Our target is Protein HRI1, from the fungal group Dikarya. The site we'll be looking at is made mostly of loops, and it offers a mixed surface: an acidic stretch, some exposed hydrophobic side chains, and a segment rich in arginine and proline.

Here is the target's sequence: MVLVKRICPPERRKATIAVTAKPSSPTLSVSSQQQPEQFQLRISLRIAETTRPGQAITICTDGTVFAPSDPEDDGEFDTLARGTASLTSTADPKNRHINLGHFLIHRARRNPPPPADLKERLSTHLLTIPAEGEVEVAHDLPLSRVFLHEGRLKAEDVVGETWSLELNDGFVGTTWWCWGDLNGELKEKRLSDWHEGMRPEIMPKPDLGSEWVLGCNPVELVFENRTEDSTFQFVE

And here is our starting design, a helical minibinder of 78 residues: SGMTDAEKEALAQEIVADIKSNPKKMKLWRMNAKYDSDKEANWLATRVLRKVPGVRYDDAEDIVHRMADRLEAYAASQ

Predicted complex (target, then binder):
């Protein structure tokens, strides 16, 4: 799902999340030889501005570049397949791209309603951004994954070239968020899939007990992609 | 160029057989199929891409629908 974002005036913003992506190494070998560490896309999230200093923020990562691989799937599902990030040649940025994915296949099917509590949704991942410091998510990009969706370029075509890692801004955000830490004040709470941005004529605010936390308005949490000079070189 | 119907069907059957023989993959498919059919579809698409890197979108979409239909029929028979 591509996030459709409207400009949030500064007076409405509850917080700003600074997002920075970088490769885990300045190089990626095109040989099938052993590498010391797995090449990764690493994404840092930090609360840069907030109306509630000292409070963490929890977001739903579904449909975003922040969504992790399912640990039970051994990385067989990843969000990059949706086109959440891409690689671009620094020497020829107009004509040389590597698609990490562009598949957004829709299957019309009558699903039962999912659990109301986001914590009970097996396919949903929640991420806490700490009040202090940052949280990092990582996506493995072994050479075979880099070219998995690419039909035109091969590893030998790019040896010696410097490429830029870029996030797709349409996937830098969230559809649901609240104040608090999953391991702190949210630990004993249930998290409703309703949020303050929902139109009341379509989805009215639920009447839920005090053990429930409702989502804040997604428009009021601003994500800023601050990625700069996120480059690496393909090497032998 | 594209894949033939026979090629798409053969690949769909191969991948479905792999999923059915692997309890971990079958569990993951069931979880996605129950609650999020779009996530199910894209999880299946990843399996197609691993077999045919760079596959055309239209071919992948068709293969995924064949796979999902077969898995649904299998699950209903259990």
């Amino acid at each position: 799902m591509v996030l459709v974002k409207r400009i949030c005036p500064p007076e409405r913003r509850k917080a700003t999340i600074a997002v920075t992506a970088k490769p885990s190494s300045p190089t990626l070998s095109v040989s099938s030889q052993q590498q010391p560490e797995q090449f990764q896309l690493r994404i840092s999230l930090r609360i840069a501005e907030t109306t509630r200093p000292g409070q963490a923020i929890t977001i739903c990562t579904d449909g975003t570049v922040f969504a992790p691989s399912d640990p039970e799937d051994d990385g067989e599902f990843d969000t990059l397949a949706r086109g959440t990030a891409s690689l671009t040649s620094t020497a020829d940025p107009k004509n040389r791209h590597i698609n990490l994915g562009h598949f957004l296949i829709h299957r019309a099917r009558r699903n039962p309603p999912p659990p109301a509590d986001l914590k009970e949704r097996l396919s949903t991942h929640l991420l806490t951004i700490p009040a202090e410091g940052e949280v990092e998510v990582a996506h493995d990009l072994p050479l075979s994954r880099v070219f998995l969706h690419e039909g035109r370029l091969k590893a030998e075509d790019v040896v010696g070239e410097t490429w830029s890692l870029e996030l797709n801004d349409g996937f830098v955000g969230t559809t649901w968020w609240c104040w608090g830490d999953l391991n702190g004040e949210l630990k004993e709470k249930r998290l409703s899939d309703w949020h303050e941005g929902m139109r009341p004529e379509i989805m009215p605010k639920p009447d839920l007990g005090s053990e429930w936390v409702l989502g804040c308005n997604p428009v009021e949490l601003v994500f800023e992609n601050r990625t700069e000079d996120s480059t690496f070189q393909f090497v032998e | 160029s594209g894949m033939t119907d026979a090629e798409k069907e053969a690949l769909a059957q191969e991948i479905v057989a792999d999923i059915k023989s692997n309890p971990k993959k079958m569990k993951l498919w069931r979880m996605n199929a129950k609650y999020d059919s779009d996530k199910e579809a894209n999880w299946l698409a990843t399996r197609v891409l691993r077999k045919v890197p760079g596959v055309r979108y239209d071919d992948a979409e068709d293969i995924v629908h064949r796979m999902a239909d077969r898995l649904e029929a299998y699950a209903a028979s259990q």

Every structure and binding outcome here comes from computational prediction, and none is measured in an assay. Each candidate is built on the best design so far, which we'll call the incumbent, and replacements are always in the binder.

## Candidate 1

In terms of predicted binding, K39L + W43H makes the binder inferior to the incumbent, our starting design. Both positions lie on helix 3. In the incumbent, K39 rests against target F77 and S123, while W43 lies against target F77 and D73 and hydrogen-bonds to the latter.

Leucine removes a positive charge near an acidic loop, and histidine offers less surface than tryptophan. Either could matter, but the candidate can't be placed reliably on the target, so we have no new contacts to inspect. We keep the starting design.

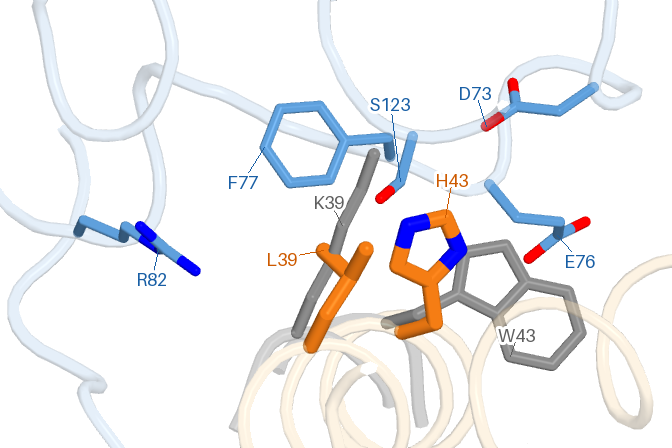
K39L + W43H near target D73, F77 and S123, with old side chains in gray, new ones in orange and target residues in blue. Throughout, dashed lines are the polar contacts of just the one model drawn; the text goes by what most predictions agree on, which may be fewer bonds.

## Candidate 2

Carrying S37D + D38N + R50K, the modelled complex appears less stable than the incumbent's. We're still on helix 3, where the incumbent's S37 and D38 hydrogen-bond to the backbone of target R107, and to target N111 and H106 respectively. Binder R50 forms a salt bridge with target E76.

These replacements look mild, yet they shift a negative charge and alter hydrogen-bonding geometry. With no trustworthy pose, we can't say which is responsible, and none is kept.

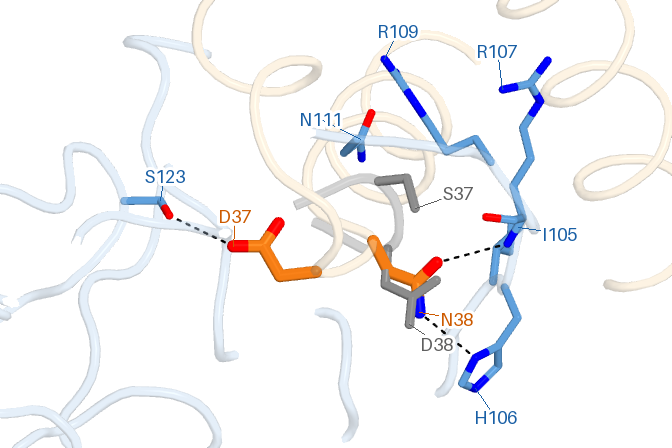
S37D + D38N beside target H106, R107, R109 and N111.

## Candidate 3

For K34E + H65F, we'd expect binding to be stronger than the incumbent's. On helix 4, H65 hydrogen-bonds to target R107. Phenylalanine gives up that bond, stays against the arginine and also reaches target I105. On helix 2, K34 leans on target P112, whereas glutamate only grazes it and R109.

Elsewhere, the backbone of binder M31 gains a hydrogen bond to target S123, and binder R50 loses its salt bridge to target E76. A nonpolar ring covering an isoleucine is a plausible source of the gain, though we can't separate the replacements. Both go forward.

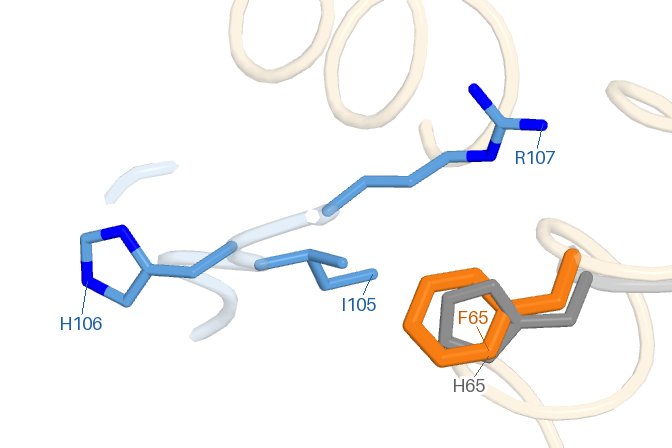
H65F with target I105, H106 and R107.

## Candidate 4

With A12I + M31Y + R56K in place, predicted binding rises. Position 12, on helix 1, has no lasting target contact before or after, and the loop replacement R56K loses only a faint touch on target F103.

The visible change is on helix 2. M31 contacts target L122 and bonds through its backbone to target S123; tyrosine loses that bond but spreads across target P115, R121 and L122. Binder K27 and L28 also settle against L122. Aromatic rings sit well on proline and leucine, which may explain the improvement. All three replacements join the incumbent.

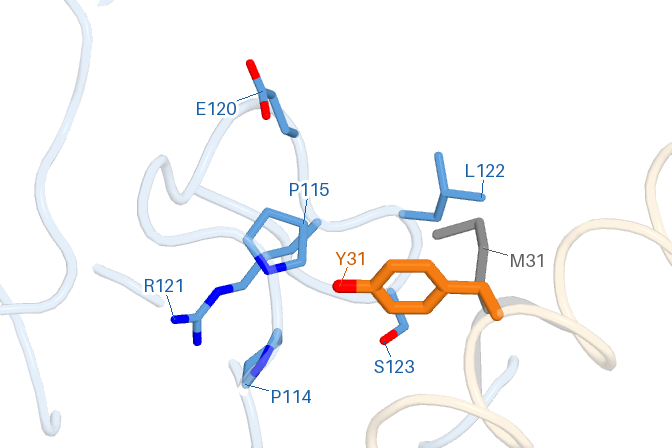
M31Y among target P115, R121, L122 and S123, with the old binder laid onto the new pose.

## Candidate 5

The D36H + A68D candidate is predicted to keep about the affinity of the incumbent. In a binder loop, D36 skims target N111, while histidine lies against target P114. On helix 4, aspartate turns A68's marginal contact with target R107 into a salt bridge.

That sounds helpful, but binder S37 and D38 lose their hydrogen bonds to the backbone of the same arginine. Perhaps the gains and losses cancel. The incumbent stays.

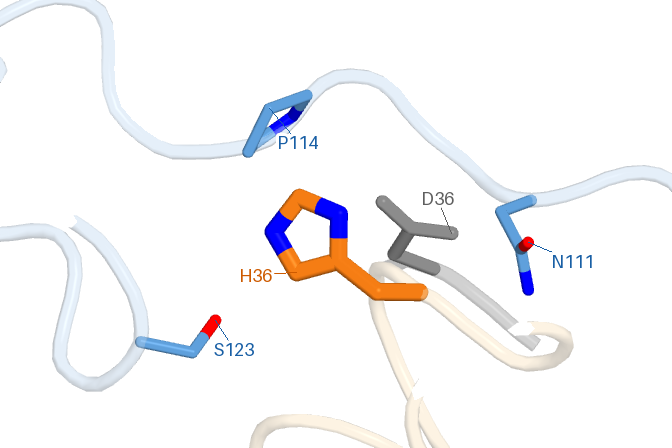
D36H near target N111, P114 and S123.

## Candidate 6

The binder bearing Y31E + G54S + A60V underperforms the incumbent by a wide margin in the prediction. Loop position 54 still only brushes target L148, and position 60 on helix 4 still meets target F103. At binder position 31, glutamate keeps target R121 and L122 and adds hydrogen bonds to the backbone of L122 and S123, but lets go of P115.

So new hydrogen bonds don't guarantee a gain. This patch may prefer a ring to a charge that is costly to strip of water, although valine's extra bulk could also hurt. We discard the set.

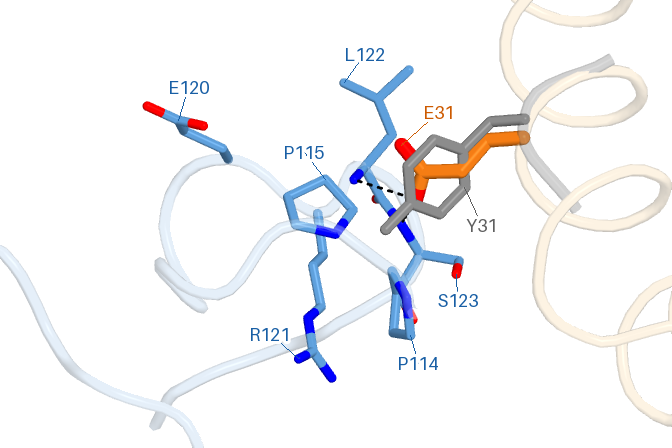
Y31E with target P115, R121, L122 and S123.

## Candidate 7

As far as computed binding goes, L28K + N32L + V55A leaves the binder inferior to the incumbent. On helix 2, L28 nestles against target L122 and S123; lysine keeps L122 and bonds to its backbone. Binder N32 hydrogen-bonds to target S123, which leucine can only lean on. Loop position 55 remains at the fringe of target F103.

We've put a charge beside a target leucine and taken a polar partner from a serine, and either mismatch could account for the loss. Nothing carries forward.

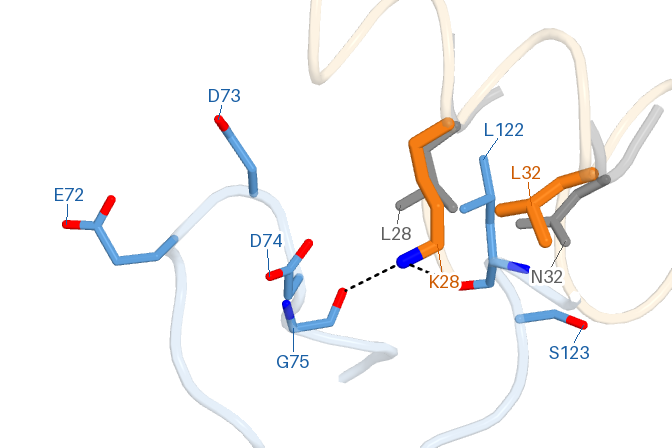
L28K + N32L with target L122, S123 and the loop from E72 to G75.

## Candidate 8

With D38Y + W43Y, the predicted complex appears more stable than the incumbent's. On helix 3, position 38 trades a hydrogen bond to the backbone of target R107 for contact with the ring of target F77. Position 43 moves from target D74 to lie against G75 and hydrogen-bond to D73.

Binder R50 also gains a salt bridge to target D78 and a hydrogen bond to the backbone of target S69, while binder S37 releases target R107. The pair seems to improve the fit to the acidic loop, where tyrosine can offer both a flat surface and a hydroxyl. This becomes our incumbent.

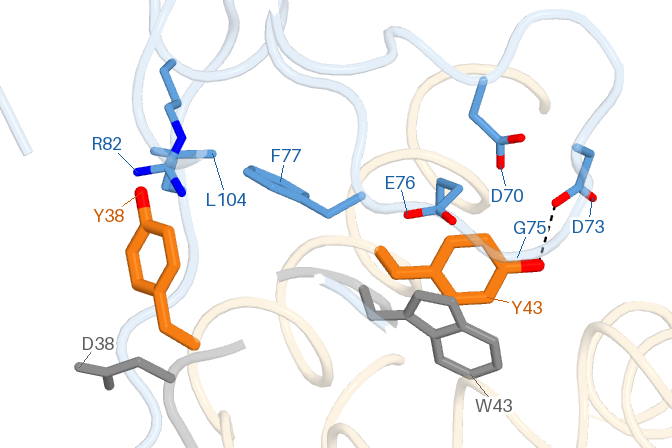
D38Y + W43Y near target D73, G75, E76 and F77.

## Candidate 9

For K24Q + E40Y, we'd expect binding on par with the incumbent's. K24, on helix 2, touches target D74, and glutamine finds no steady partner. On helix 3, E40 exchanges its salt bridge to target R107 for a tyrosine resting on target R109. Binder E72 loses its bridge to R107 as well.

Either those contacts are dispensable here, or the ring against arginine compensates. We stay with the incumbent.

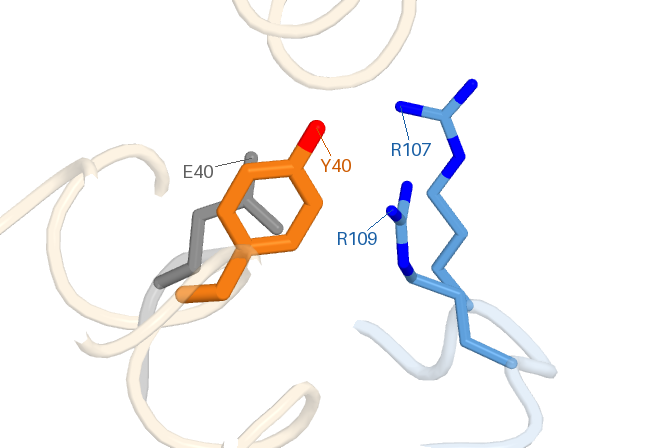
E40Y beside target R107 and R109.

## Candidate 10

With R47Y + E72Q in place, computed binding falls sharply. R47, on helix 3, forms salt bridges with target D70 and D73, while tyrosine hardly reaches target G75. Binder E72, on helix 4, pairs with target R107 and R109, while glutamine makes only a glancing contact with R107. Binder Y38 and K39 also come away from target F77.

We've removed complementary charges from both the acidic and the basic part of the site. That probably explains the drop, though we can't apportion it. Neither replacement stays.

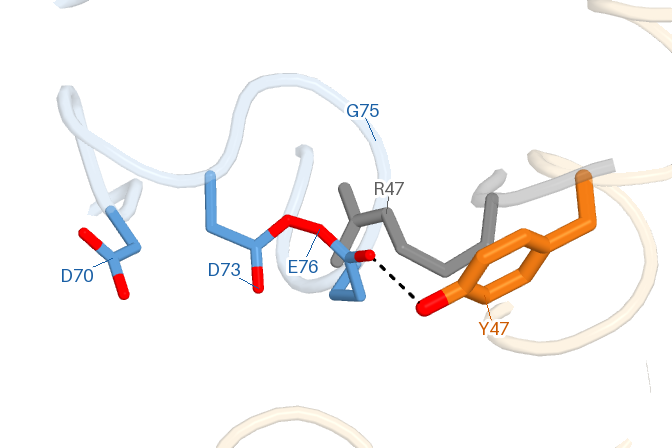
R47Y with target D70, D73, G75 and E76.

## Candidate 11

The L28T + N32L + R50K candidate is predicted to lose a great deal of affinity relative to the incumbent. On helix 2, L28 now spans target G75, E76, L122 and S123, and the shorter threonine merely skims D73 and L122. N32L again forfeits the hydrogen bond to target S123.

On helix 3, R50 holds target D78 and the backbone of S69 and D70, but lysine makes no lasting contact. Charge alone apparently can't reproduce what arginine's broad, hydrogen-bonding tip does there. Any of these losses may contribute, and the incumbent stands.

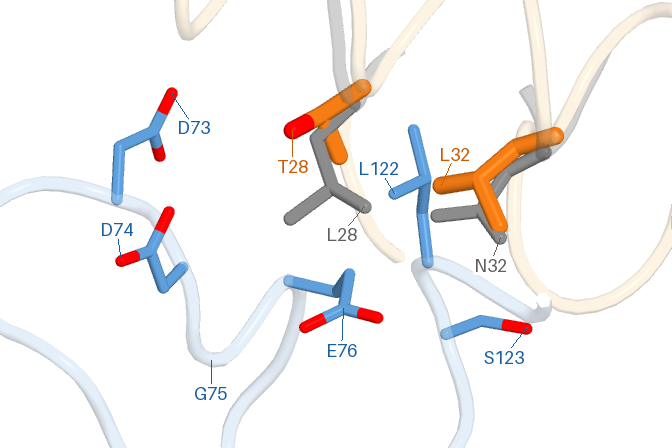
L28T + N32L among target D73, G75, E76, L122 and S123.

## Candidate 12

The binder bearing N42T + R50Q is computed to underperform the incumbent badly. Both positions are on helix 3. N42 fits among target F77, L104 and I105 and hydrogen-bonds to the backbone of I105; threonine retains only F77. Glutamine at binder position 50 gives up arginine's network in the acidic loop for a passing touch on target P71.

Both original side chains bond to target backbone, which takes the right reach and geometry, and the shorter substitutes presumably lack them. We keep neither.

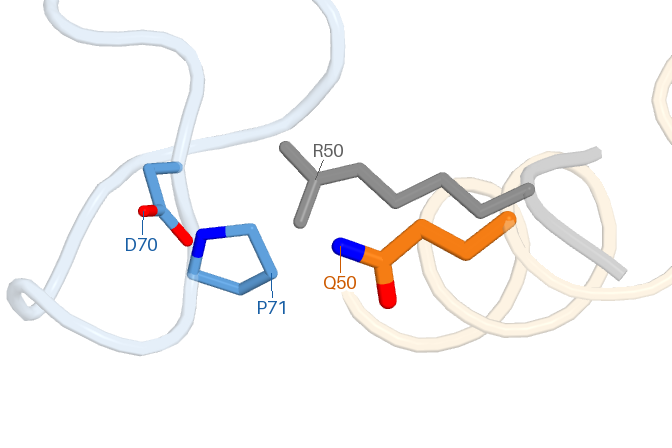
R50Q near target D70 and P71, with the old binder laid onto the new pose.

## Candidate 13

In terms of predicted binding, D36T + E61K + E72I makes the binder far inferior to the incumbent. Loop residue D36 is only lightly engaged with target N111 and S123. On the binder's helix 4, E61 lies against target I105, and E72 forms salt bridges with target R107 and R109.

No dependable pose emerges, so new contacts can't explain this one. We can suspect that making helix 4 more positive is unfavorable opposite the target's arginines. The set is dropped.

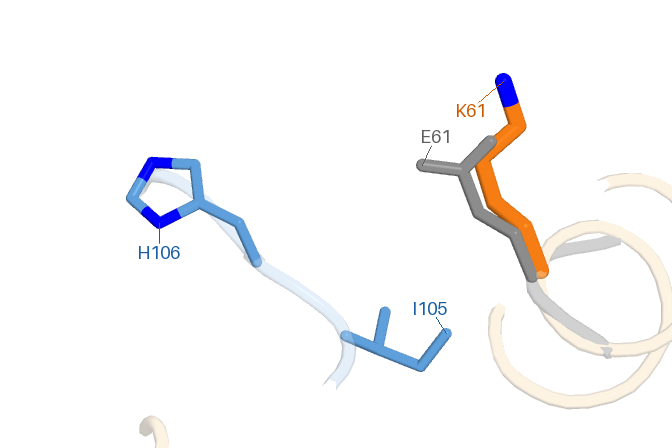
E61K beside target I105 and H106, with the candidate laid onto the earlier design's pose.

## Candidate 14

Carrying K39N + E40D, the modelled complex appears far less stable than the incumbent's. On helix 3, K39 puts its whole length to work, lying along target F77, pairing with D62 and hydrogen-bonding to the backbone of S123. Asparagine keeps only F77. Next door, aspartate preserves E40's salt bridge to target R107.

The contacts point toward the lost lysine, although the paired replacement leaves that an inference. The incumbent is unchanged.

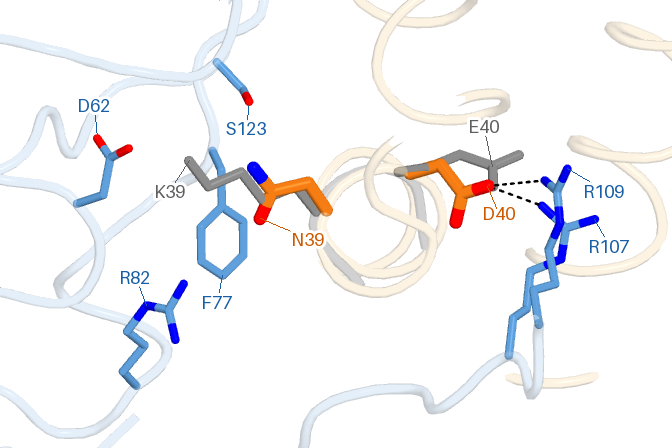
K39N + E40D with target D62, F77, R107 and S123.

## Candidate 15

For N42V + A68K, we'd expect much weaker binding than the incumbent's. Valine on helix 3, like threonine before it, keeps target F77 but loses L104 and I105, including the backbone hydrogen bond. On helix 4, A68 sits at the edge of target R107, and lysine finds no stable contact. Binder E40 also loses its salt bridge to R107.

The missing asparagine amide is a likely cause, and a positive charge near the arginine may add to it. We adopt neither replacement.

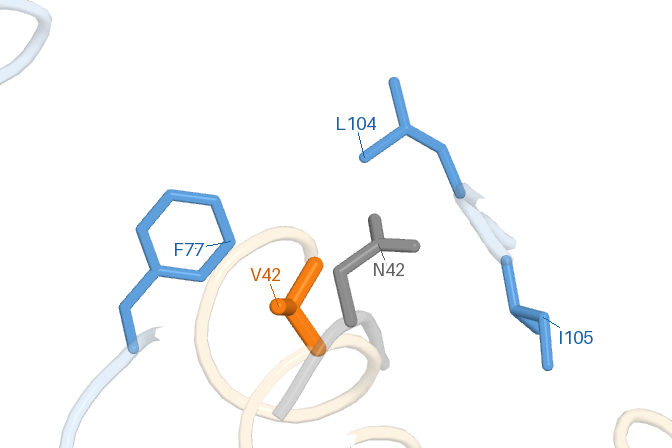
N42V with target F77, L104 and I105.

## The resulting design

The best design overall is candidate 8, which carries A12I + M31Y + K34E + D38Y + W43Y + R56K + H65F. It is predicted to bind far better than the start, and its interface is modelled with confidence.

Here is its sequence: SGMTDAEKEALIQEIVADIKSNPKKMKLWRYNAEYDSYKEANYLATRVLRKVPGVKYDDAEDIVFRMADRLEAYAASQ

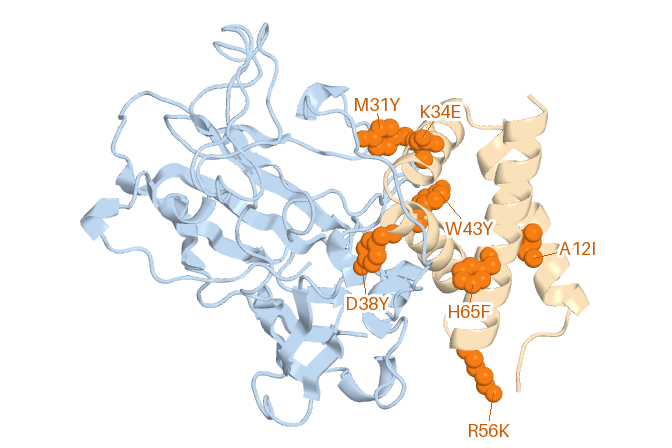
The whole final complex, with the target in pale blue, the binder in pale orange and side chains that differ from the start as orange spheres.

So what does this target want? Our replacements all come in groups, so the lesson at any one position is an inference. The predictions favor aromatic rings on exposed nonpolar surfaces: binder Y31 on target P115 and L122, binder Y38 on target F77, and binder F65 on target I105. They also favor keeping binder L28 between target loops.

Helix 3 carries much of the polar interface. There the predictions favor long, positive side chains, with K39 facing target D62, R47 facing target D70 and D73, and R50 facing target D78. They favor well-placed hydrogen bonds too, from binder N42 to the backbone of target I105, from Y43 to target D73 and, on helix 2, from N32 to target S123. Opposite target R107 and R109, they prefer an acid at binder position 72.

Binder positions 24, 36 and 40 appear more forgiving. What the predictions discourage is putting charge at 28 or 31, making 32 nonpolar, shortening 39 or 42, making helix 4 more positive, or giving up the arginines at 47 and 50, even when the substitute at 50 is as similar as lysine.